Scientist: Which surface does this nanobody cover on its target, the group-specific protein from Bacillus?

Colleague: It lies across a loop, a mostly hydrophobic strand and parts of the neighboring helices, with several acidic side chains around the edge.

Scientist: Here are the sequences, each numbered straight along its chain, with no antibody numbering scheme.

Target: MDKIVTTHVGLVNGKVHIFQMSLEEFLDKVVAADGCFREGLIRFNDILINPEHIVSVQQVSSVRTRRPSRMIE

Starting nanobody: QVQLVESGGGLVQAGGSLRLSCAASGFTYGIPLEAWYRQAPGKEREWVAAIIVRSGVTKYADSVKGRFTISRDNAKNTVYLQMNSLKPEDTAVYYCYVISRRDYWGQGTQVTVSA

Co-folded model of the target and the binder:
């Protein structure tokens, strides 16, 4: 059983990005040690995010079930 | 100890108003984002509104836009949700949500809107 963890990020302009990382991993990238949003644009592969445009975050966890063992039956 | 305490929930007739409060205490770091979520029985928790603390920019879910207003008292570290023109479908437990270095949830306050 594989656990798939994504973070859904909504921006002020209505766009939603889905990142394959935990919420904690995402927050480490966009929030500074003082608890404020980091200044400037943050790179996520091909996407640049301004932390000051984030209005929603939600971690979504799902379990990818391995295919049932049909060849045994 | 970090605490988020919601208050202001209750029973109200459709068309009525309620004002929710979320008092934040015990935070030693900045709070860049505050939001309200809600969860109705048998449904997933849904985002309702948010305020970006530094800019004051607000955003609302389509289902509440024009009826709900989020605001913040920076001196009291308290966020508010003014809910007007309430409908039975607004019935839910409302949760305060804060980002600092991590995310934090309040324990929730019940809002019940009767027909």
């Amino acid at each position: 059983m594989d656990k798939i963890v994504t973070t859904h990020v909504g921006l002020v302009n209505g766009k939603v990005h889905i990142f394959q990382m935990s919420l904690e991993e995402f927050l480490d990238k966009v929030v500074a040690a003082d608890g404020c949003f980091r200044e400037g644009l943050i790179r996520f592969n091909d996407i640049l995010i301004n932390p000051e445009h984030i209005v929603s975050v939600q971690q979504v966890s799902s379990v990818r079930t391995r295919r049932p063992s049909r060849m045994i039956e | 100890q970090v605490q988020l305490v919601e208050s202001g929930g209750g029973l109200v007739q459709a068309g009525g108003s309620l004002r929710l409060s979320c008092a934040a205490s015990g935070f030693t770091y900045g709070i860049p984002l505050e939001a309200w979520y809600r969860q109705a029985p048998g449904k997933e928790r849904e985002w309702v509104a948010a305020i970006i603390v530094r800019s004051g920019v607000t955003k609302y879910a389509d289902s509440v836009k024009g009826r709900f207003t989020i605001s913040r008292d920076n001196a009291k570290n308290t966020v508010y949700l003014q809910m007007n023109s309430l409908k039975p479908e607004d019935t839910a437990v409302y949760y305060c949500y804060v980002i600092s270095r991590r995310d934090y949830w309040g324990q929730g306050t019940q809002v019940t809107v009767s027909a």

Colleague: Every complex we discuss is a model, so structures and binding outcomes alike are predicted rather than measured. Each mutant is compared with the parent sequence, meaning the best design so far.

Scientist: What does I99Y do? The binder's Ile99, in CDR3, rests against target Leu27.

Colleague: Predicted binding is sharply reduced, and the mutant has no reliable placement on the target. Tyrosine may be too bulky for this contact with the helix.

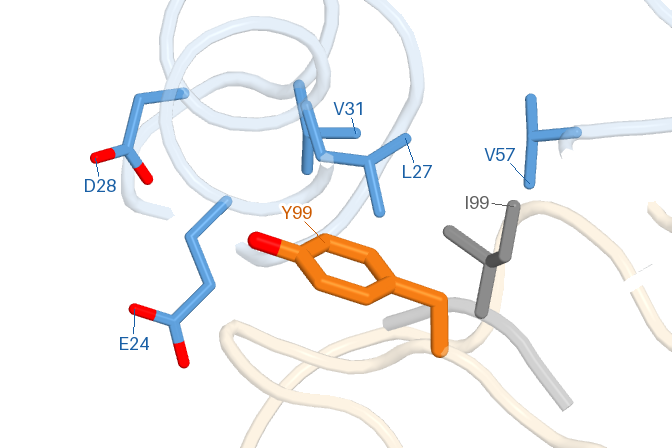
I99Y is shown near target Leu27, Asp28 and Val31, with the old side chain gray, the new one orange and target residues blue. The close-ups each come from a single predicted structure, whose polar contacts are dashed; some don't hold up in repeat predictions, and the text doesn't count them.

Scientist: And Y29N? In CDR1, Tyr29 leans on target Asp34.

Colleague: That is a far poorer predicted binder. Asparagine only grazes the target loop, and binder Ile52, Arg54 and Tyr97 lose some packing, though Tyr97 gains a hydrogen bond. The broad ring probably helps seat CDR1.

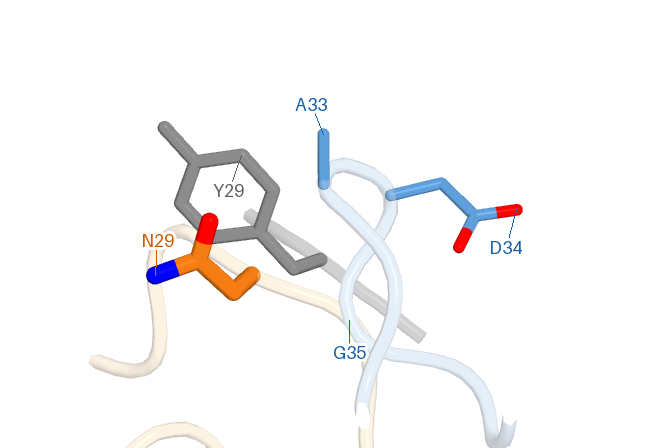
Y29N is shown with target Ala33, Asp34 and Gly35.

Scientist: Pro32, also in CDR1, nestles against target Gly35, Cys36 and Phe37. What about P32I?

Colleague: It is predicted to be very harmful. No dependable complex emerges, perhaps because branched isoleucine crowds the target loop.

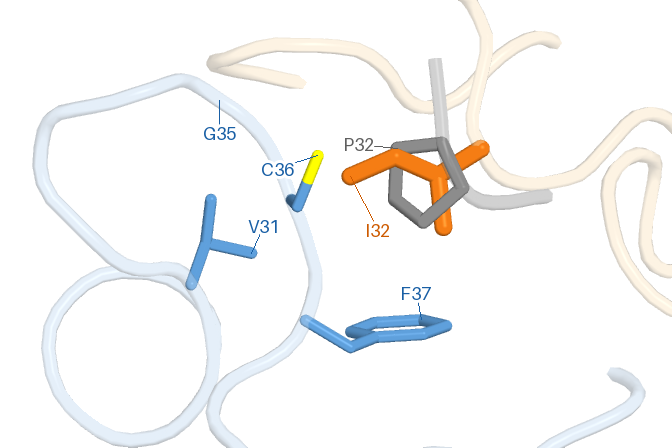
P32I is shown with target Gly35, Cys36 and Phe37.

Scientist: Next door, the binder's Leu33 touches target Phe37 and Val55. How does L33Y fare?

Colleague: Predicted binding is reduced. Tyrosine keeps both contacts, reaches target Ile54 and hydrogen-bonds to the Val55 backbone, while binder Arg101 picks up target Gly35. But binder Ile52 loses target His53, and Tyr97 loses target Val57. The larger ring may displace its neighbors.

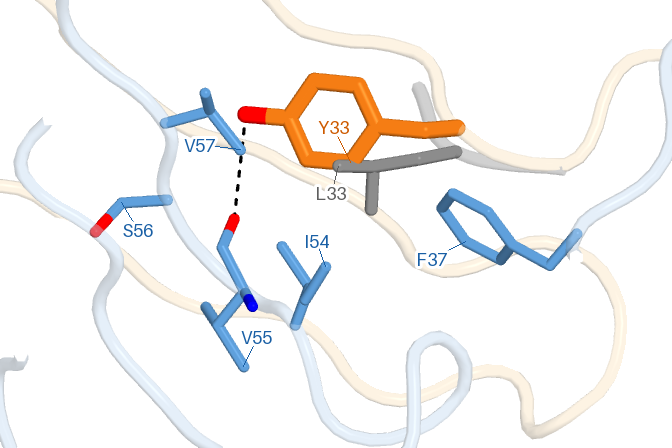
L33Y is shown with target Phe37, Ile54 and Val55.

Scientist: Gly30 in CDR1 makes a backbone-to-backbone hydrogen bond with target Asp34. What happens with G30H?

Colleague: This mutant is a better predicted binder and becomes the parent sequence. The bond remains, and histidine also lies against target Gly35 and Cys36, probably covering surface that glycine leaves bare.

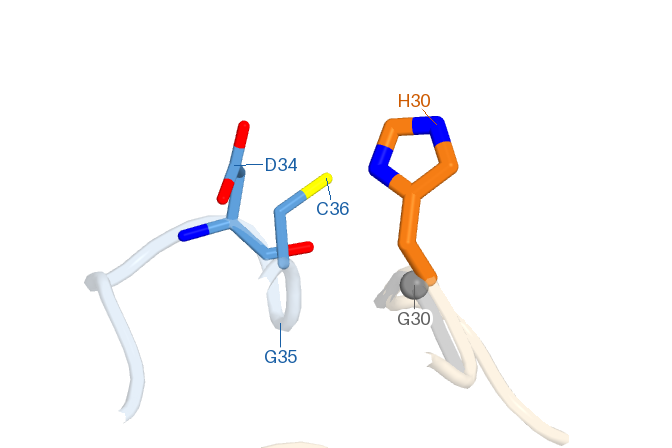
G30H is shown with target Asp34, Gly35 and Cys36.

Scientist: Then H30L, replacing that ring on Gly35 and Cys36 with leucine?

Colleague: Predicted binding is greatly reduced, with no trustworthy arrangement of the two chains, so His30 stays. Histidine's flat, polar ring may suit this stretch of loop better than a branched hydrocarbon.

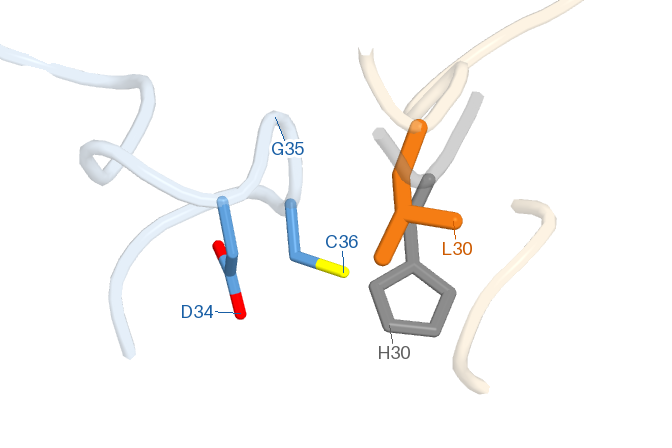
H30L is shown with target Asp34, Gly35 and Cys36.

Scientist: Consider Y29F+R54F. Tyr29 contacts target Asp34, and Arg54 in CDR2 forms salt bridges with target Glu39 and Glu52.

Colleague: Together they are predicted to be very harmful. Phe29 still meets Asp34, but Phe54 only brushes Glu52 and cannot form salt bridges. Losing the charge is the likelier cause, although the missing tyrosine hydroxyl could also matter.

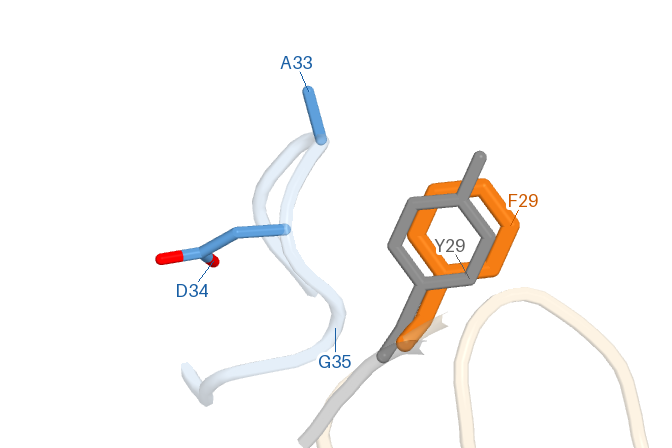
The Y29F edit is shown with target Ala33, Asp34 and Gly35.

Scientist: The binder's Ile52, in CDR2, sits against target His53 and Val55. What does I52F give?

Colleague: A much poorer predicted binder. The ring touches more, adding target Phe37, Glu52 and Ile54, and binder Tyr29 and Ile99 gain contacts too. Yet framework Trp47 loses its packing and hydrogen bond with target Val55, and Pro32 loses target Cys36. The extra bulk seems to shift the binder off important contacts.

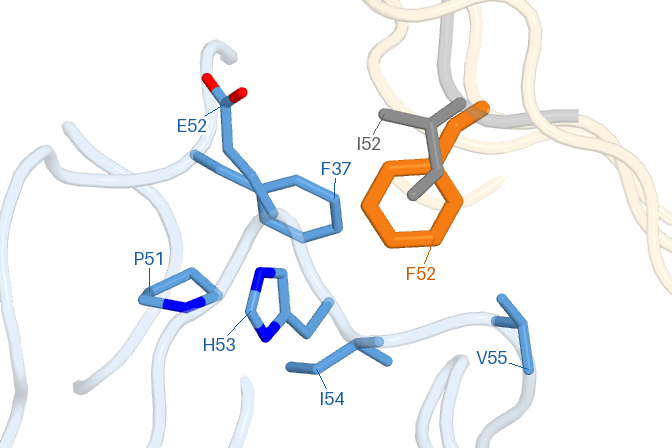
I52F is shown with target Phe37, Glu52, His53, Ile54 and Val55.

Scientist: What about I52F+S100N? Ile52 has those same partners, His53 and Val55, while Ser100 in CDR3 has no lasting target contact.

Colleague: Predicted binding is again heavily reduced, and the binder's position is now uncertain. I52F is damaging alone, so this says little about asparagine, except that it offers no rescue.

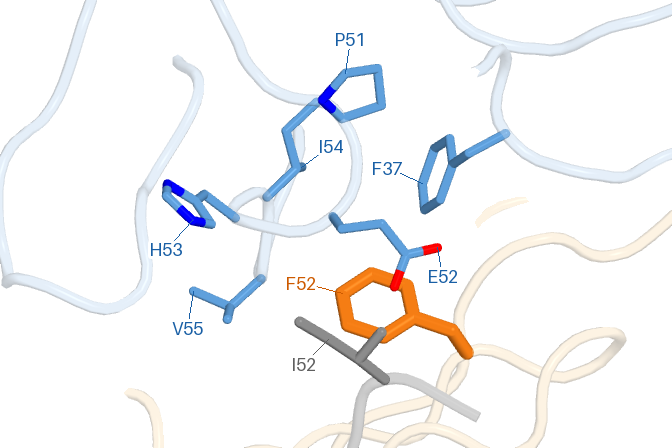
The I52F edit is shown with target Phe37 and the stretch from Pro51 to Val55.

Scientist: Suppose Leu33 changes to proline, L33P, where it meets target Phe37 and Val55.

Colleague: That edit is predicted to be severely harmful, leaving no convincing complex. Proline has less reach and restricts the backbone, so it may both vacate the hydrophobic patch and distort CDR1.

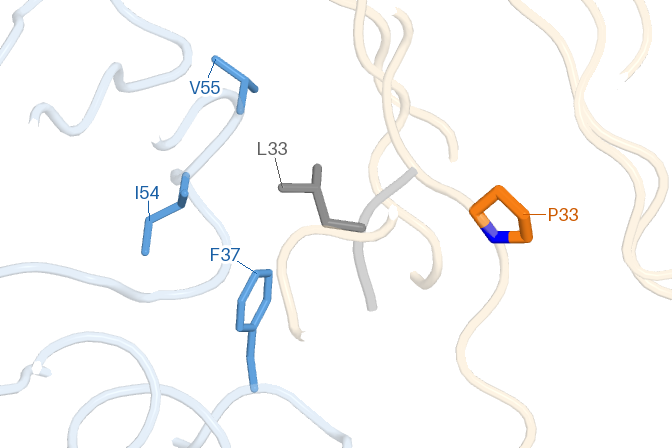
L33P, laid onto the parent sequence's pose, is shown with target Phe37, Ile54 and Val55.

Scientist: And S100R, at the CDR3 serine with no steady partner?

Colleague: It makes a far poorer predicted binder, without a well-defined docking position. The serine's contacts don't explain this; a long, charged side chain might crowd the nearby target loop or reshape CDR3.

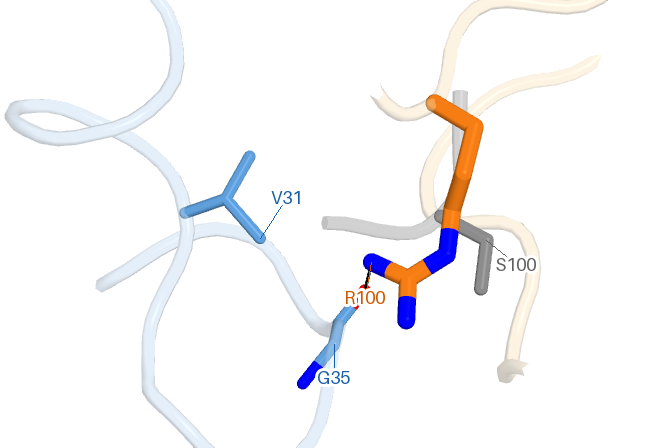
S100R is shown with target Val31 and Gly35.

Scientist: Thr28 in CDR1 also lacks a steady partner. What comes of T28K?

Colleague: Predicted binding is improved, and Lys28 joins His30 in the parent sequence. Lysine makes no stable contact either, so contacts offer no explanation. Longer-range attraction to the target's acidic residues is one possibility.

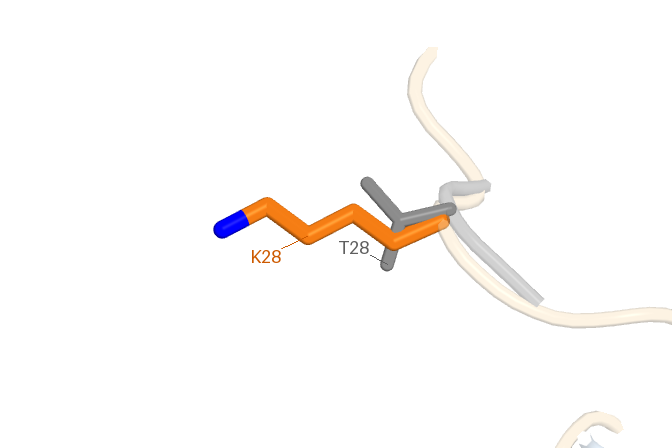
T28K is shown, with no target residue close enough to be drawn.

Scientist: How about P32S+D103S? Pro32 lies against target Gly35, Cys36 and Phe37, and Asp103 in CDR3 touches target Leu23.

Colleague: The pair is predicted to be helpful, and both edits enter the parent sequence. Ser32 hydrogen-bonds to the Gly35 backbone while keeping Cys36 and Phe37, and binder Ile52 now reaches Phe37. Ser103 only skims target Leu23 and Leu27. The new bond could help, as could removing a charge beside leucines, but neither edit can be credited separately.

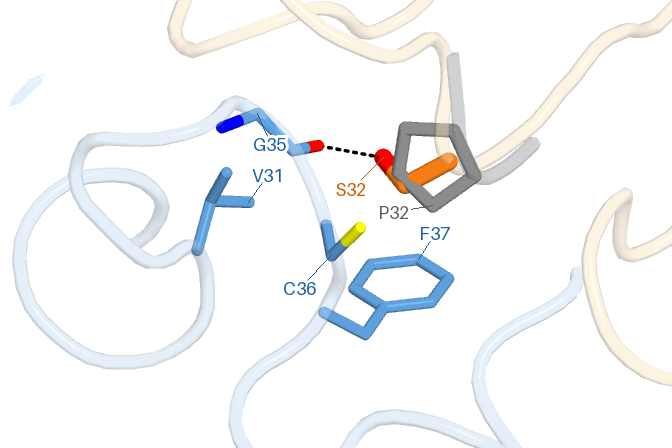
The P32S edit is shown with target Gly35, Cys36 and Phe37.

Scientist: His30 now rests on target Asp34, Gly35 and Cys36, besides its backbone bond. What does the reversion H30G do?

Colleague: Predicted binding is reduced, so histidine stays. Glycine keeps the backbone bond, but the packing disappears, as does Ser32's hydrogen bond to Gly35. That suggests histidine also helps position the serine.

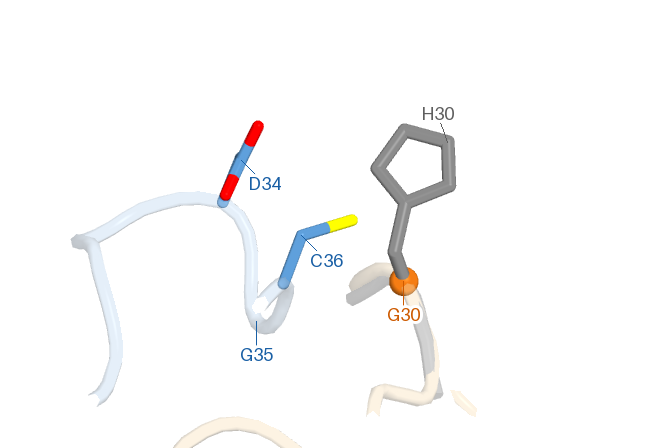
H30G is shown with target Asp34, Gly35 and Cys36.

Scientist: Take S32T+R101E. Ser32 bonds to target Gly35 and touches Cys36 and Phe37. Arg101 in CDR3 lies against target Ala33 and hydrogen-bonds to its backbone.

Colleague: This is a much poorer predicted binder, with no reliable bound arrangement. Threonine branches like the earlier isoleucine and may crowd the loop, while glutamate cannot donate arginine's hydrogen bond and brings negative charge to an acidic region. Either could be responsible.

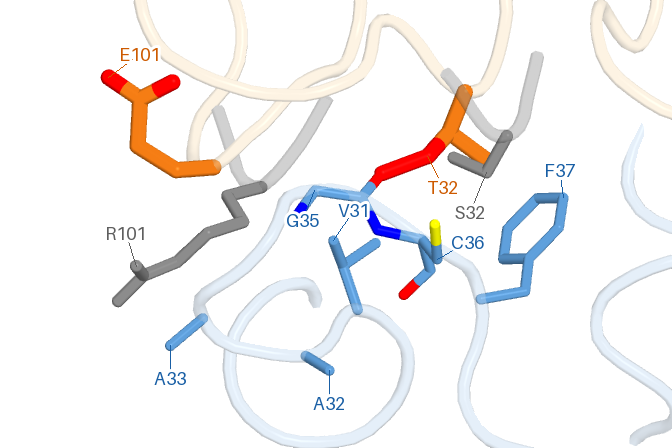
S32T+R101E is shown with target Ala33, Gly35, Cys36 and Phe37.

Scientist: Lys59 in CDR2 touches target Val12 and Val55 and hydrogen-bonds to the Val12 backbone. What about K59I?

Colleague: It is predicted to be harmful. Isoleucine retains both valine contacts but loses the bond, and binder Ile52 loses target Phe37. Lysine probably fits because it pairs a hydrocarbon stem with a hydrogen-bonding tip.

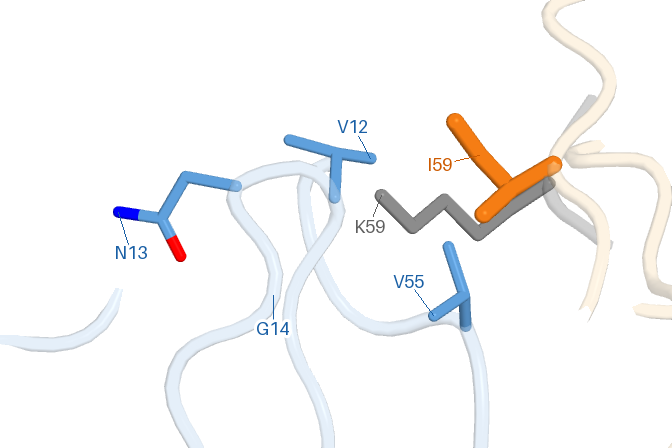
K59I is shown with target Val12 and Val55.

Scientist: And R54F+V57Y, both in CDR2? Arg54 pairs with target Glu39 and Glu52, and the binder's Val57 only grazes target Val12.

Colleague: Predicted binding is strongly reduced, and the complex is poorly defined. Both mutants containing R54F fare badly, which points to the salt bridges, but that edit never appears alone and tyrosine's bulk could contribute.

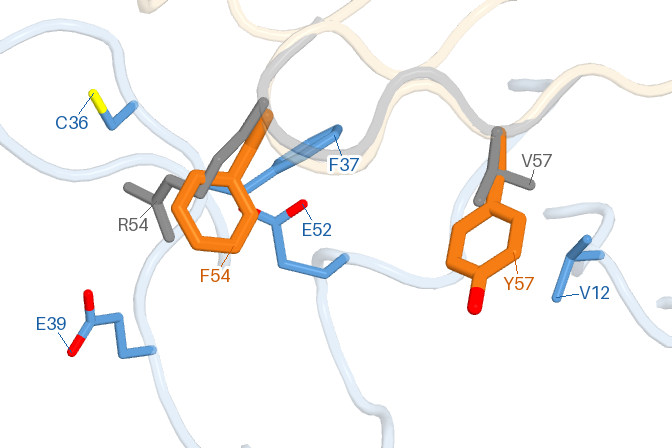
R54F+V57Y, laid onto the parent sequence's pose, is shown with target Val12, Glu39 and Glu52.

Scientist: Which design comes out best overall?

Colleague: The one carrying T28K+G30H+P32S+D103S. It is a far better predicted binder than the start, with a confidently modeled interface.

Final nanobody: QVQLVESGGGLVQAGGSLRLSCAASGFKYHISLEAWYRQAPGKEREWVAAIIVRSGVTKYADSVKGRFTISRDNAKNTVYLQMNSLKPEDTAVYYCYVISRRSYWGQGTQVTVSA

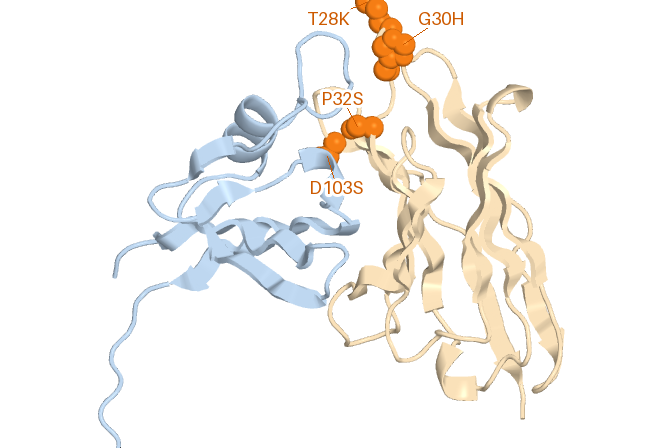
The whole final complex is shown with the target pale blue, the binder pale orange and side chains that differ from the start as orange spheres.

Scientist: So what does this target want from a binder?

Colleague: Along the target loop from Ala33 to Phe37, the predictions favor an aromatic ring at binder position 29, histidine at 30, a compact residue at 32 and arginine at 101. Serine at 32 is favored in combination with serine at 103, and lysine at 28 is favored without a direct contact.

On the hydrophobic surface, they favor medium-sized aliphatic side chains: binder Leu33 and Ile52 against target Phe37 and Val55, and Ile99 against target Leu27. Binder Tyr37 and Trp47 hydrogen-bond to the target strand's backbone, with Ala50 and Tyr97 resting on the strand, though these four are never varied. At the edges, the predictions support keeping Lys59 for the target's Val12 backbone and, less conclusively, Arg54 for its two glutamates.

They argue against aromatic rings at binder positions 33, 52 and 99, proline at 33, leucine at 30, branching at 32 and arginine at 100. Extra contacts seem worthwhile only when the existing anchors stay in place.